Student: We have a nanobody against a peptidase A2 domain-containing protein from Entotheonella.

The target is MQTFEIDPSQEIPLVTSRIYGPRGTRRVQLVFDTGAGKTQFHTPVLESIGYSATQAIQMLSMSGPAGPIQEGYSIMLQQIRVLGKTFAEVEVGVFDFDSLSEDGIDGLLGFDLIREFHLEMNGPRGELIVY

The starting design is QVQLVESGGGVVQTGDSLMLSCTVSGHTVSIASMGWFRQTPRKQREFVAAILIRRDKTIYGNSVKGRFTVSRDNAKNMVYLRMNSLKPEDTAVYFCAVPLPNDGSSRGGYGPEYWGQGTQVTVSS

Backbone model:
């Protein structure tokens, strides 16, 4: 059992993670988002550690109920460490998240990874508990 | 119904140029991002080039940058790949692809991706 803090004063839950790439590692802030089907990153975040569109696996096009169509691609992320667990060779989305970037948010932790955890969220205590 | 048909492939010599075409029906290229990928029997599919319409951006794979150019003709609803200074390593089946968004009924997510049948390019030594 391991407990992680989420800031209850924030309007959205954030988790800190570490991502690994060809030119280093980076600490990232991700929205904990069970409604996102795939883990995704803001383009400059991945480029800063050596990923680029030249490694694209697929072209992606995404729309939300109220949002504009977003265009991007997927890449194979070498590793991500999040909530005490390391995942290797994860296909992730790459999009420009201009509005989220202004708030220091680097991407979304999606259900593709979240479903791999046994979690309890204690909102009043600001805690994510991993069993 | 979206259909993609590649054409313009063939057998050429090292150093030659070739232009591939992708004819699109059932969708409008002026509002769609388009990509080119290639595949040989022994390797995974490789990214070649793309037009990202809403980002107003073109992107090229490292092995083709400076030699290949992607473009479109909105009036003919076509996308092109001009390949200059061809090398034997460029031998592959070339595919165009369109990633369309979801039909608007879901909470967000990726829509279907459509591919052409491919066109063979063979570059002799």
């Amino acid at each position: 059992m391991q407990t992680f803090e989420i800031d209850p004063s924030q309007e959205i839950p954030l988790v800190t993670s570490r991502i690994y790439g060809p030119r280093g590692t980076r600490r990232v802030q991700l929205v904990f988002d069970t409604g996102a089907g795939k883990t995704q990153f803001h383009t400059p975040v991945l480029e800063s550690i050596g990923y680029s569109a030249t490694q694209a696996i697929q072209m992606l096009s995404m729309s939300g109920p109220a949002g504009p169509i977003q265009e991007g691609y997927s890449i194979m992320l070498q590793q991500i460490r999040v909530l005490g667990k390391t995942f290797a060779e994860v296909e992730v989305g790459v999009f420009d998240f201009d509005s989220l970037s202004e708030d220091g948010i680097d991407g979304l932790l999606g259900f593709d990874l979240i479903r791999e955890f046994h979690l309890e969220m204690n909102g009043p205590r600001g805690e994510l508990i991993v069993y | 119904q979206v259909q993609l048909v590649e054409s313009g492939g063939g057998v050429v010599q090292t150093g030659d140029s070739l232009m591939l075409s992708c004819t699109v029906s059932g969708h409008t290229v002026s509002i769609a991002s388009m990509g080119w990928f290639r595949q040989t029997p022994r390797k995974q599919r490789e990214f070649v080039a793309a037009i990202l319409i809403r980002r107003d951006k073109t992107i090229y794979g490292n092995s083709v940058k400076g030699r290949f150019t992607v473009s479109r003709d909105n009036a003919k609803n076509m996308v092109y790949l001009r390949m200059n200074s061809l090398k034997p390593e460029d031998t592959a089946v070339y595919f165009c692809a369109v990633p369309l968004p979801n039909d608007g009924s879901s909470r967000g997510g990726y829509g279907p991706e459509y591919w052409g049948q491919g066109t063979q390019v063979t570059v002799s030594s």

How does it sit?

Tutor: All structures and binding effects here are computational predictions, with no experimental measurement behind them. Numbering runs sequentially along each chain, without an antibody scheme. The binder's CDR3 lies along the target's M59 to M62 strand, CDR2 meets target E71, and framework F37 and F47 rest against target M59, T54 and A56.

Student: What does G to E at position 109 do?

Tutor: It is predicted to impair binding. This CDR3 glycine only brushes target S61, M62 and S63, and the variant has no reliable pose. The loop may need glycine's flexibility or small size.

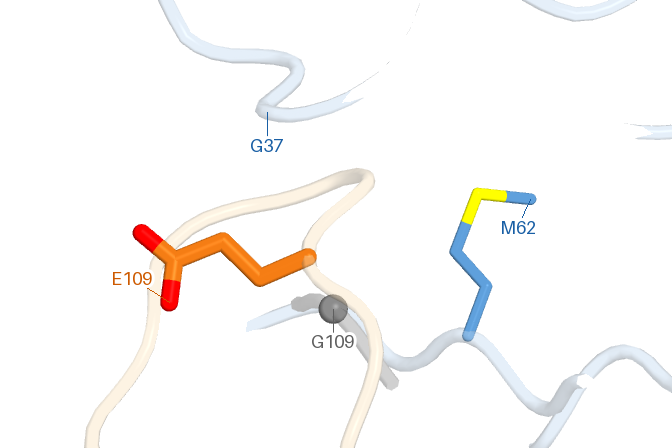
G to E at position 109 near target G37 and M62, with the old side chain gray, the new one orange and target residues blue. Here and below, any dashes link polar atoms that lie close in one sampled model; a bond that most other predictions lack is treated as absent in the text.

Student: And I to T at position 59, with Y to F at position 110?

Tutor: Predicted affinity falls. In the parent, the best design so far, binder I59 touches target A53, and binder Y110 lies against target K38, L60, M62 and F95. The variant cannot be placed confidently; either the smaller, polar threonine or the missing tyrosine hydroxyl could be responsible.

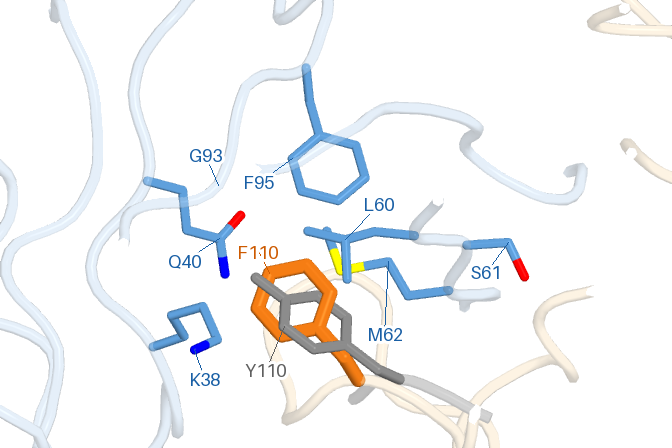
Y to F at position 110, with target K38, L60, M62 and F95.

Student: What about R to I at position 55, P to L at position 99 and R to Q at position 107?

Tutor: Together they are expected to hurt. Binder R55 forms a salt bridge with target D96, P99 rests on target M59 to S61, and R107 grazes target G35 and P65. With no dependable new pose, the cause stays unresolved.

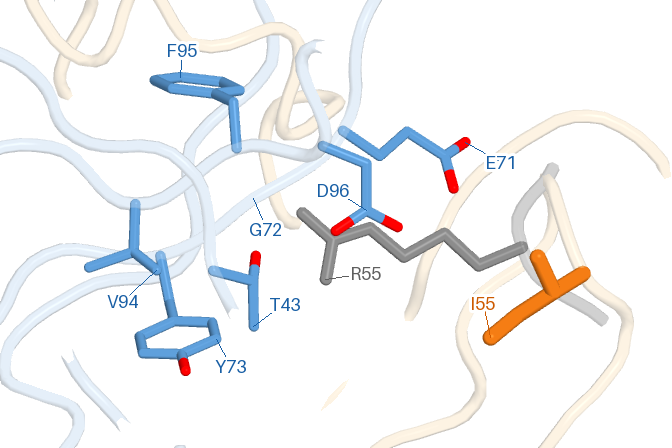
R to I at position 55, overlaid on the parent's pose, near target E71 and D96.

Student: Take R to Y at position 55 by itself.

Tutor: That is predicted to be tolerated, and the parent stays. Arginine's salt bridge to target D96 and hydrogen bond to the E71 backbone give way to a faint touch on target Q70. The pose shifts, and binder P101 leaves target I69. The salt bridge therefore looks dispensable.

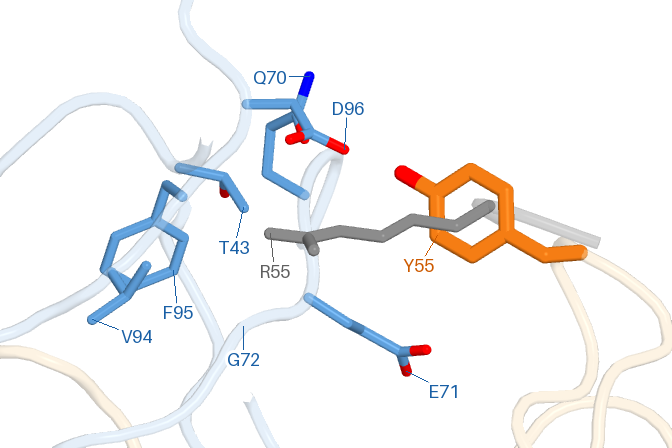
R to Y at position 55, with target Q70, E71 and D96.

Student: How does Y to W at position 110 fare?

Tutor: It is predicted to improve binding, and becomes the parent. Tryptophan keeps target K38, L60 and F95, gives up M62, and reaches S74, V92 and G93. Its broader ring probably covers this largely nonpolar patch more fully.

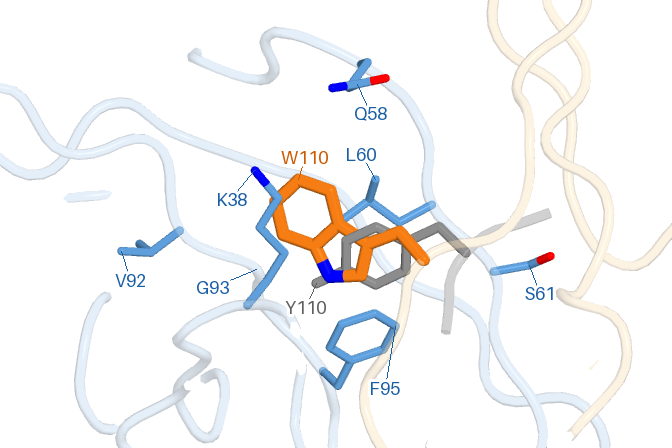
Y to W at position 110, among target K38, L60, V92, G93 and F95.

Student: Consider L to Y at position 52, R to S at position 55 and P to V at position 101.

Tutor: The combination is predicted to be damaging. In the parent, L52 skims target M59 and E71, R55 engages target E71 and D96, and P101 sits against target I69. The variant's placement is uncertain, so no single edit can be blamed.

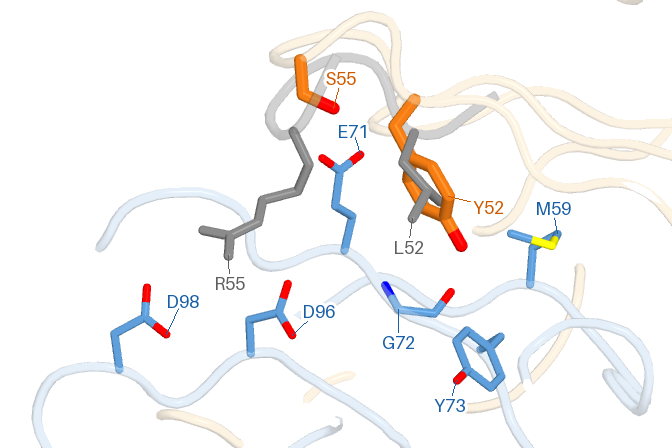
L to Y at position 52 and R to S at position 55, overlaid on the parent's pose, near target M59, E71 and D96.

Student: And I to V at position 53, plus P to K at position 99?

Tutor: Predicted affinity falls. Binder I53 bonds to target E71 through its backbone, which valine could also do, while lysine replaces the rigid proline lying on target M59 to S61. No trustworthy pose shows which matters.

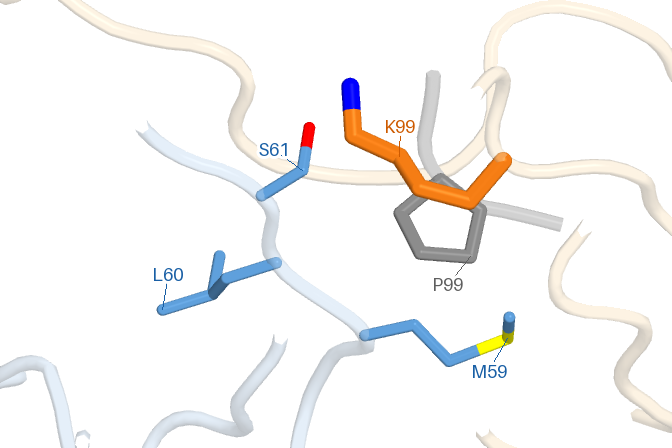
P to K at position 99, beside target M59, L60 and S61.

Student: What of G to M at position 104 and S to Y at position 106?

Tutor: They are expected to hurt badly. Binder G104 has no steady partner, and S106 only grazes target S63. The variant finds no convincing pose; perhaps the added bulk distorts CDR3.

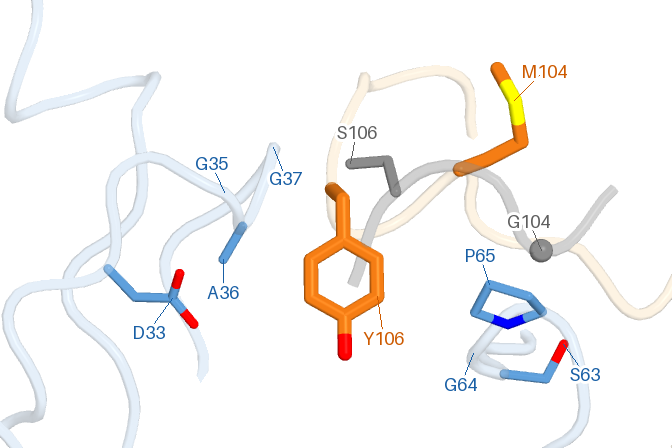
G to M at position 104 and S to Y at position 106, near target D33, G35 and S63.

Student: Suppose we combine L to Y at position 52, R to S at position 55 and P to K at position 99.

Tutor: Predicted affinity rises sharply, making this the parent. Where leucine only skimmed, Y52 presses on target M59, E71 and G72 and hydrogen-bonds to the G72 backbone. S55 gives up target D96 but hydrogen-bonds to E71, and K99 keeps only target M59. The pose shifts: binder N62 gains a backbone bond with target T54 and P112 meets target M59, while R54 leaves target I69.

Each edit also appears in a variant with impaired predicted binding, so they may depend on one another, or the valines at 101 and 53 may have been costly.

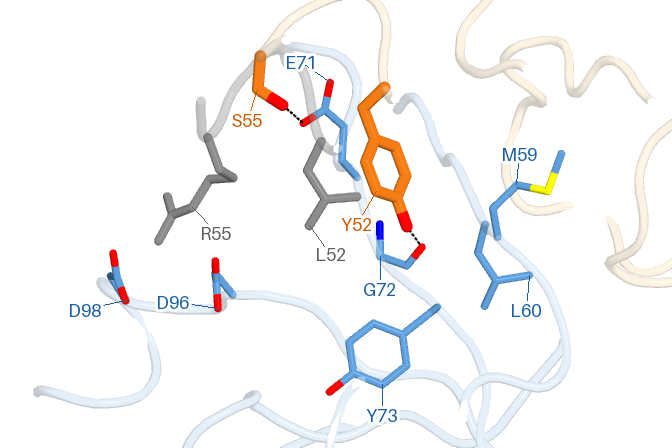
L to Y at position 52 and R to S at position 55, with target M59, E71, G72 and D96.

Student: Then K to N at position 99?

Tutor: It is predicted to be tolerated, and K99 stays. Packing against target M59 is exchanged for a hydrogen bond to its backbone, suggesting that the positive charge is not essential.

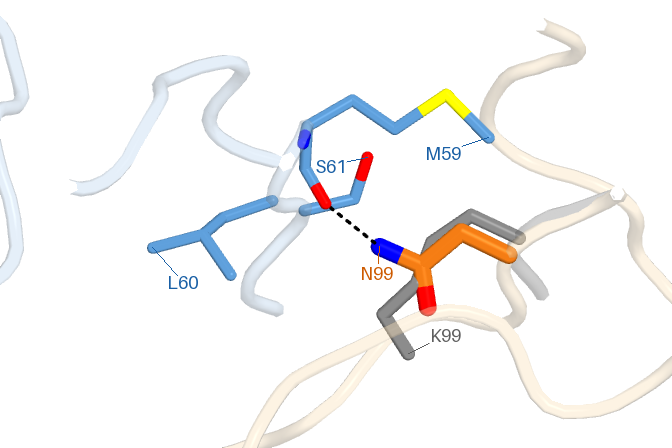
K to N at position 99, beside target M59, L60 and S61.

Student: How about A to S at position 32, with E to L at position 113?

Tutor: The pair is predicted to be advantageous and is carried forward. In CDR1, alanine's light touch becomes serine's hydrogen bond to target S61. In CDR3, a glutamate that by now lacks a steady partner becomes a leucine against target M59, a good nonpolar match. Binder S33 also meets that methionine as P112 leaves it, and K99 bonds to target Q58. Either edit could supply the gain.

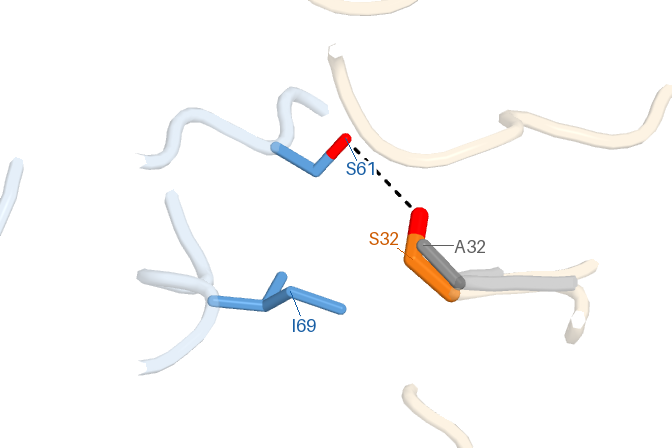
A to S at position 32, with target S61 and I69.

Student: What happens with Y to L at position 52, G to S at position 108 and G to K at position 109?

Tutor: They are predicted to impair binding severely, leaving no credible pose. Leucine cannot make tyrosine's side-chain bond to target G72. The glycines hardly touch the target, but may let CDR3 bend beside W110.

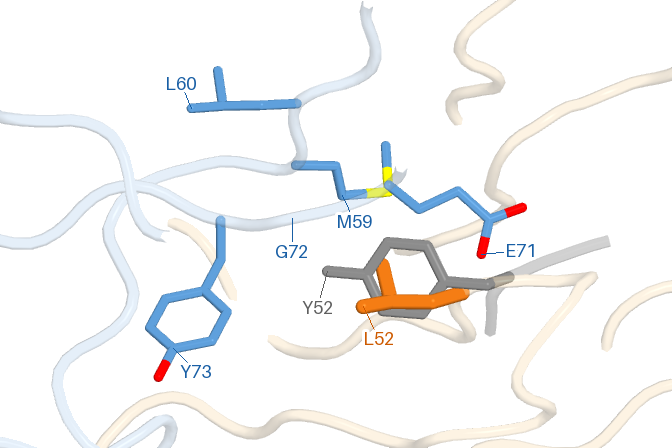
Y to L at position 52, near target M59, E71 and G72.

Student: And S to D at position 33, Y to H at position 52 and N to Q at position 102?

Tutor: Predicted affinity falls steeply, and the pose is unresolved. Aspartate brings charge to where serine meets nonpolar target M59, and histidine has less reach than tyrosine toward target G72. Binder N102 only brushes target S61 and S63. These effects cannot be separated.

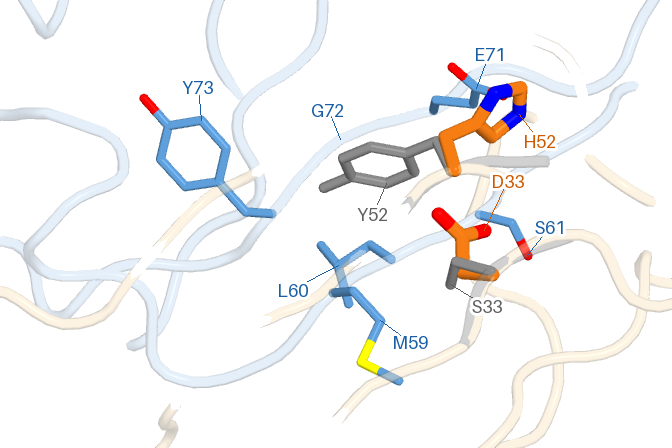
S to D at position 33 and Y to H at position 52, overlaid on the parent's pose, near target M59, E71 and G72.

Student: Take S to F at position 33, A to T at position 50 and K to I at position 99.

Tutor: That is predicted to be very damaging. All three parent residues touch target M59, and isoleucine cannot keep K99's hydrogen bond to target Q58. Crowding around the methionine is plausible, though no reliable pose confirms it.

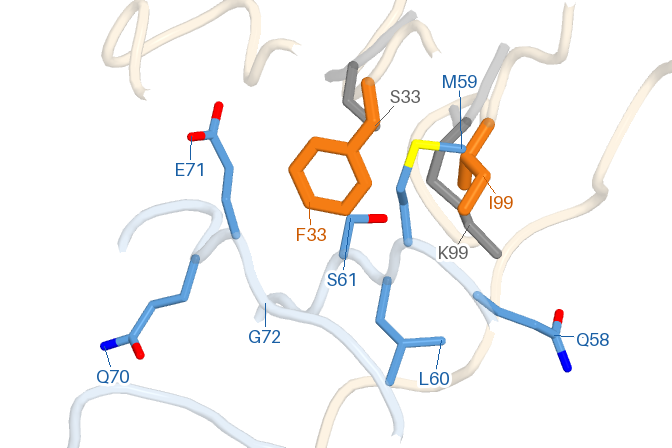
S to F at position 33 and K to I at position 99, around target Q58, M59 and L60.

Student: What does A to Q at position 97 do?

Tutor: It is expected to hurt greatly. Alanine scarcely touches target M59, and glutamine adds only a graze of Q58. However, binder S33 loses M59 and F37 loses both Q58 and M59, while F47 and L113 gain contacts. The longer side chain seems to disrupt its neighbours' packing.

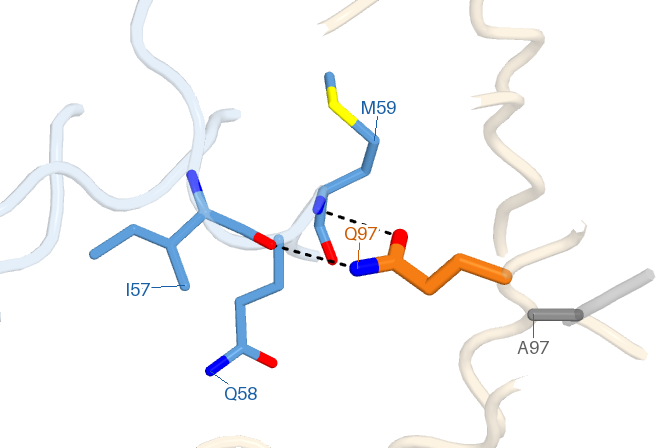
A to Q at position 97, with target I57, Q58 and M59.

Student: And S to Q at position 33?

Tutor: It is predicted to impair binding strongly. Serine fits against target M59, whereas the glutamine variant has no settled pose. This isolated edit suggests that space is tight, consistent with the aspartate and phenylalanine variants.

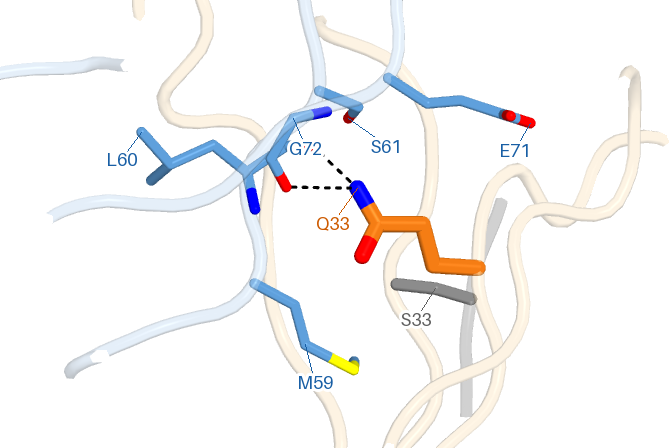
S to Q at position 33, near target M59, S61 and E71.

Student: Which design is best overall?

Tutor: The one carrying S32, Y52, S55, K99, W110 and L113. Its predicted binding is far better than the start's, and its modelled interface is confident.

Its sequence is QVQLVESGGGVVQTGDSLMLSCTVSGHTVSISSMGWFRQTPRKQREFVAAIYIRSDKTIYGNSVKGRFTVSRDNAKNMVYLRMNSLKPEDTAVYFCAVKLPNDGSSRGGWGPLYWGQGTQVTVSS

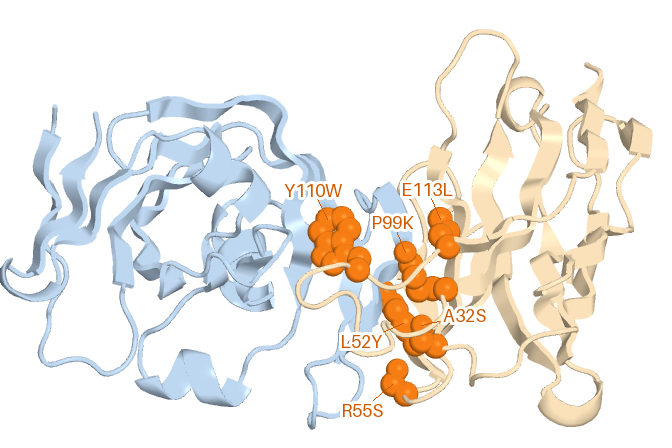
The whole final complex, with the target pale blue, the binder pale orange and side chains that differ from the start as orange spheres.

Student: So what does this target want from a binder?

Tutor: The predictions favor enclosing target M59 with binder F37, Y52, K99 and L113, while keeping positions 33, 50 and 97 small. They favor a broad aromatic at 110 for the patch around target L60 and V92, and tyrosine at 52 to reach the target's G72 backbone. Polar partners complete the interface: binder R54 and S55 for target E71, S32 for target S61, and lysine or asparagine at 99 for the target's Q58 to M59 stretch. They disfavor enlarging positions 33 or 97 and replacing the CDR3 glycines, although only G109 is changed in isolation.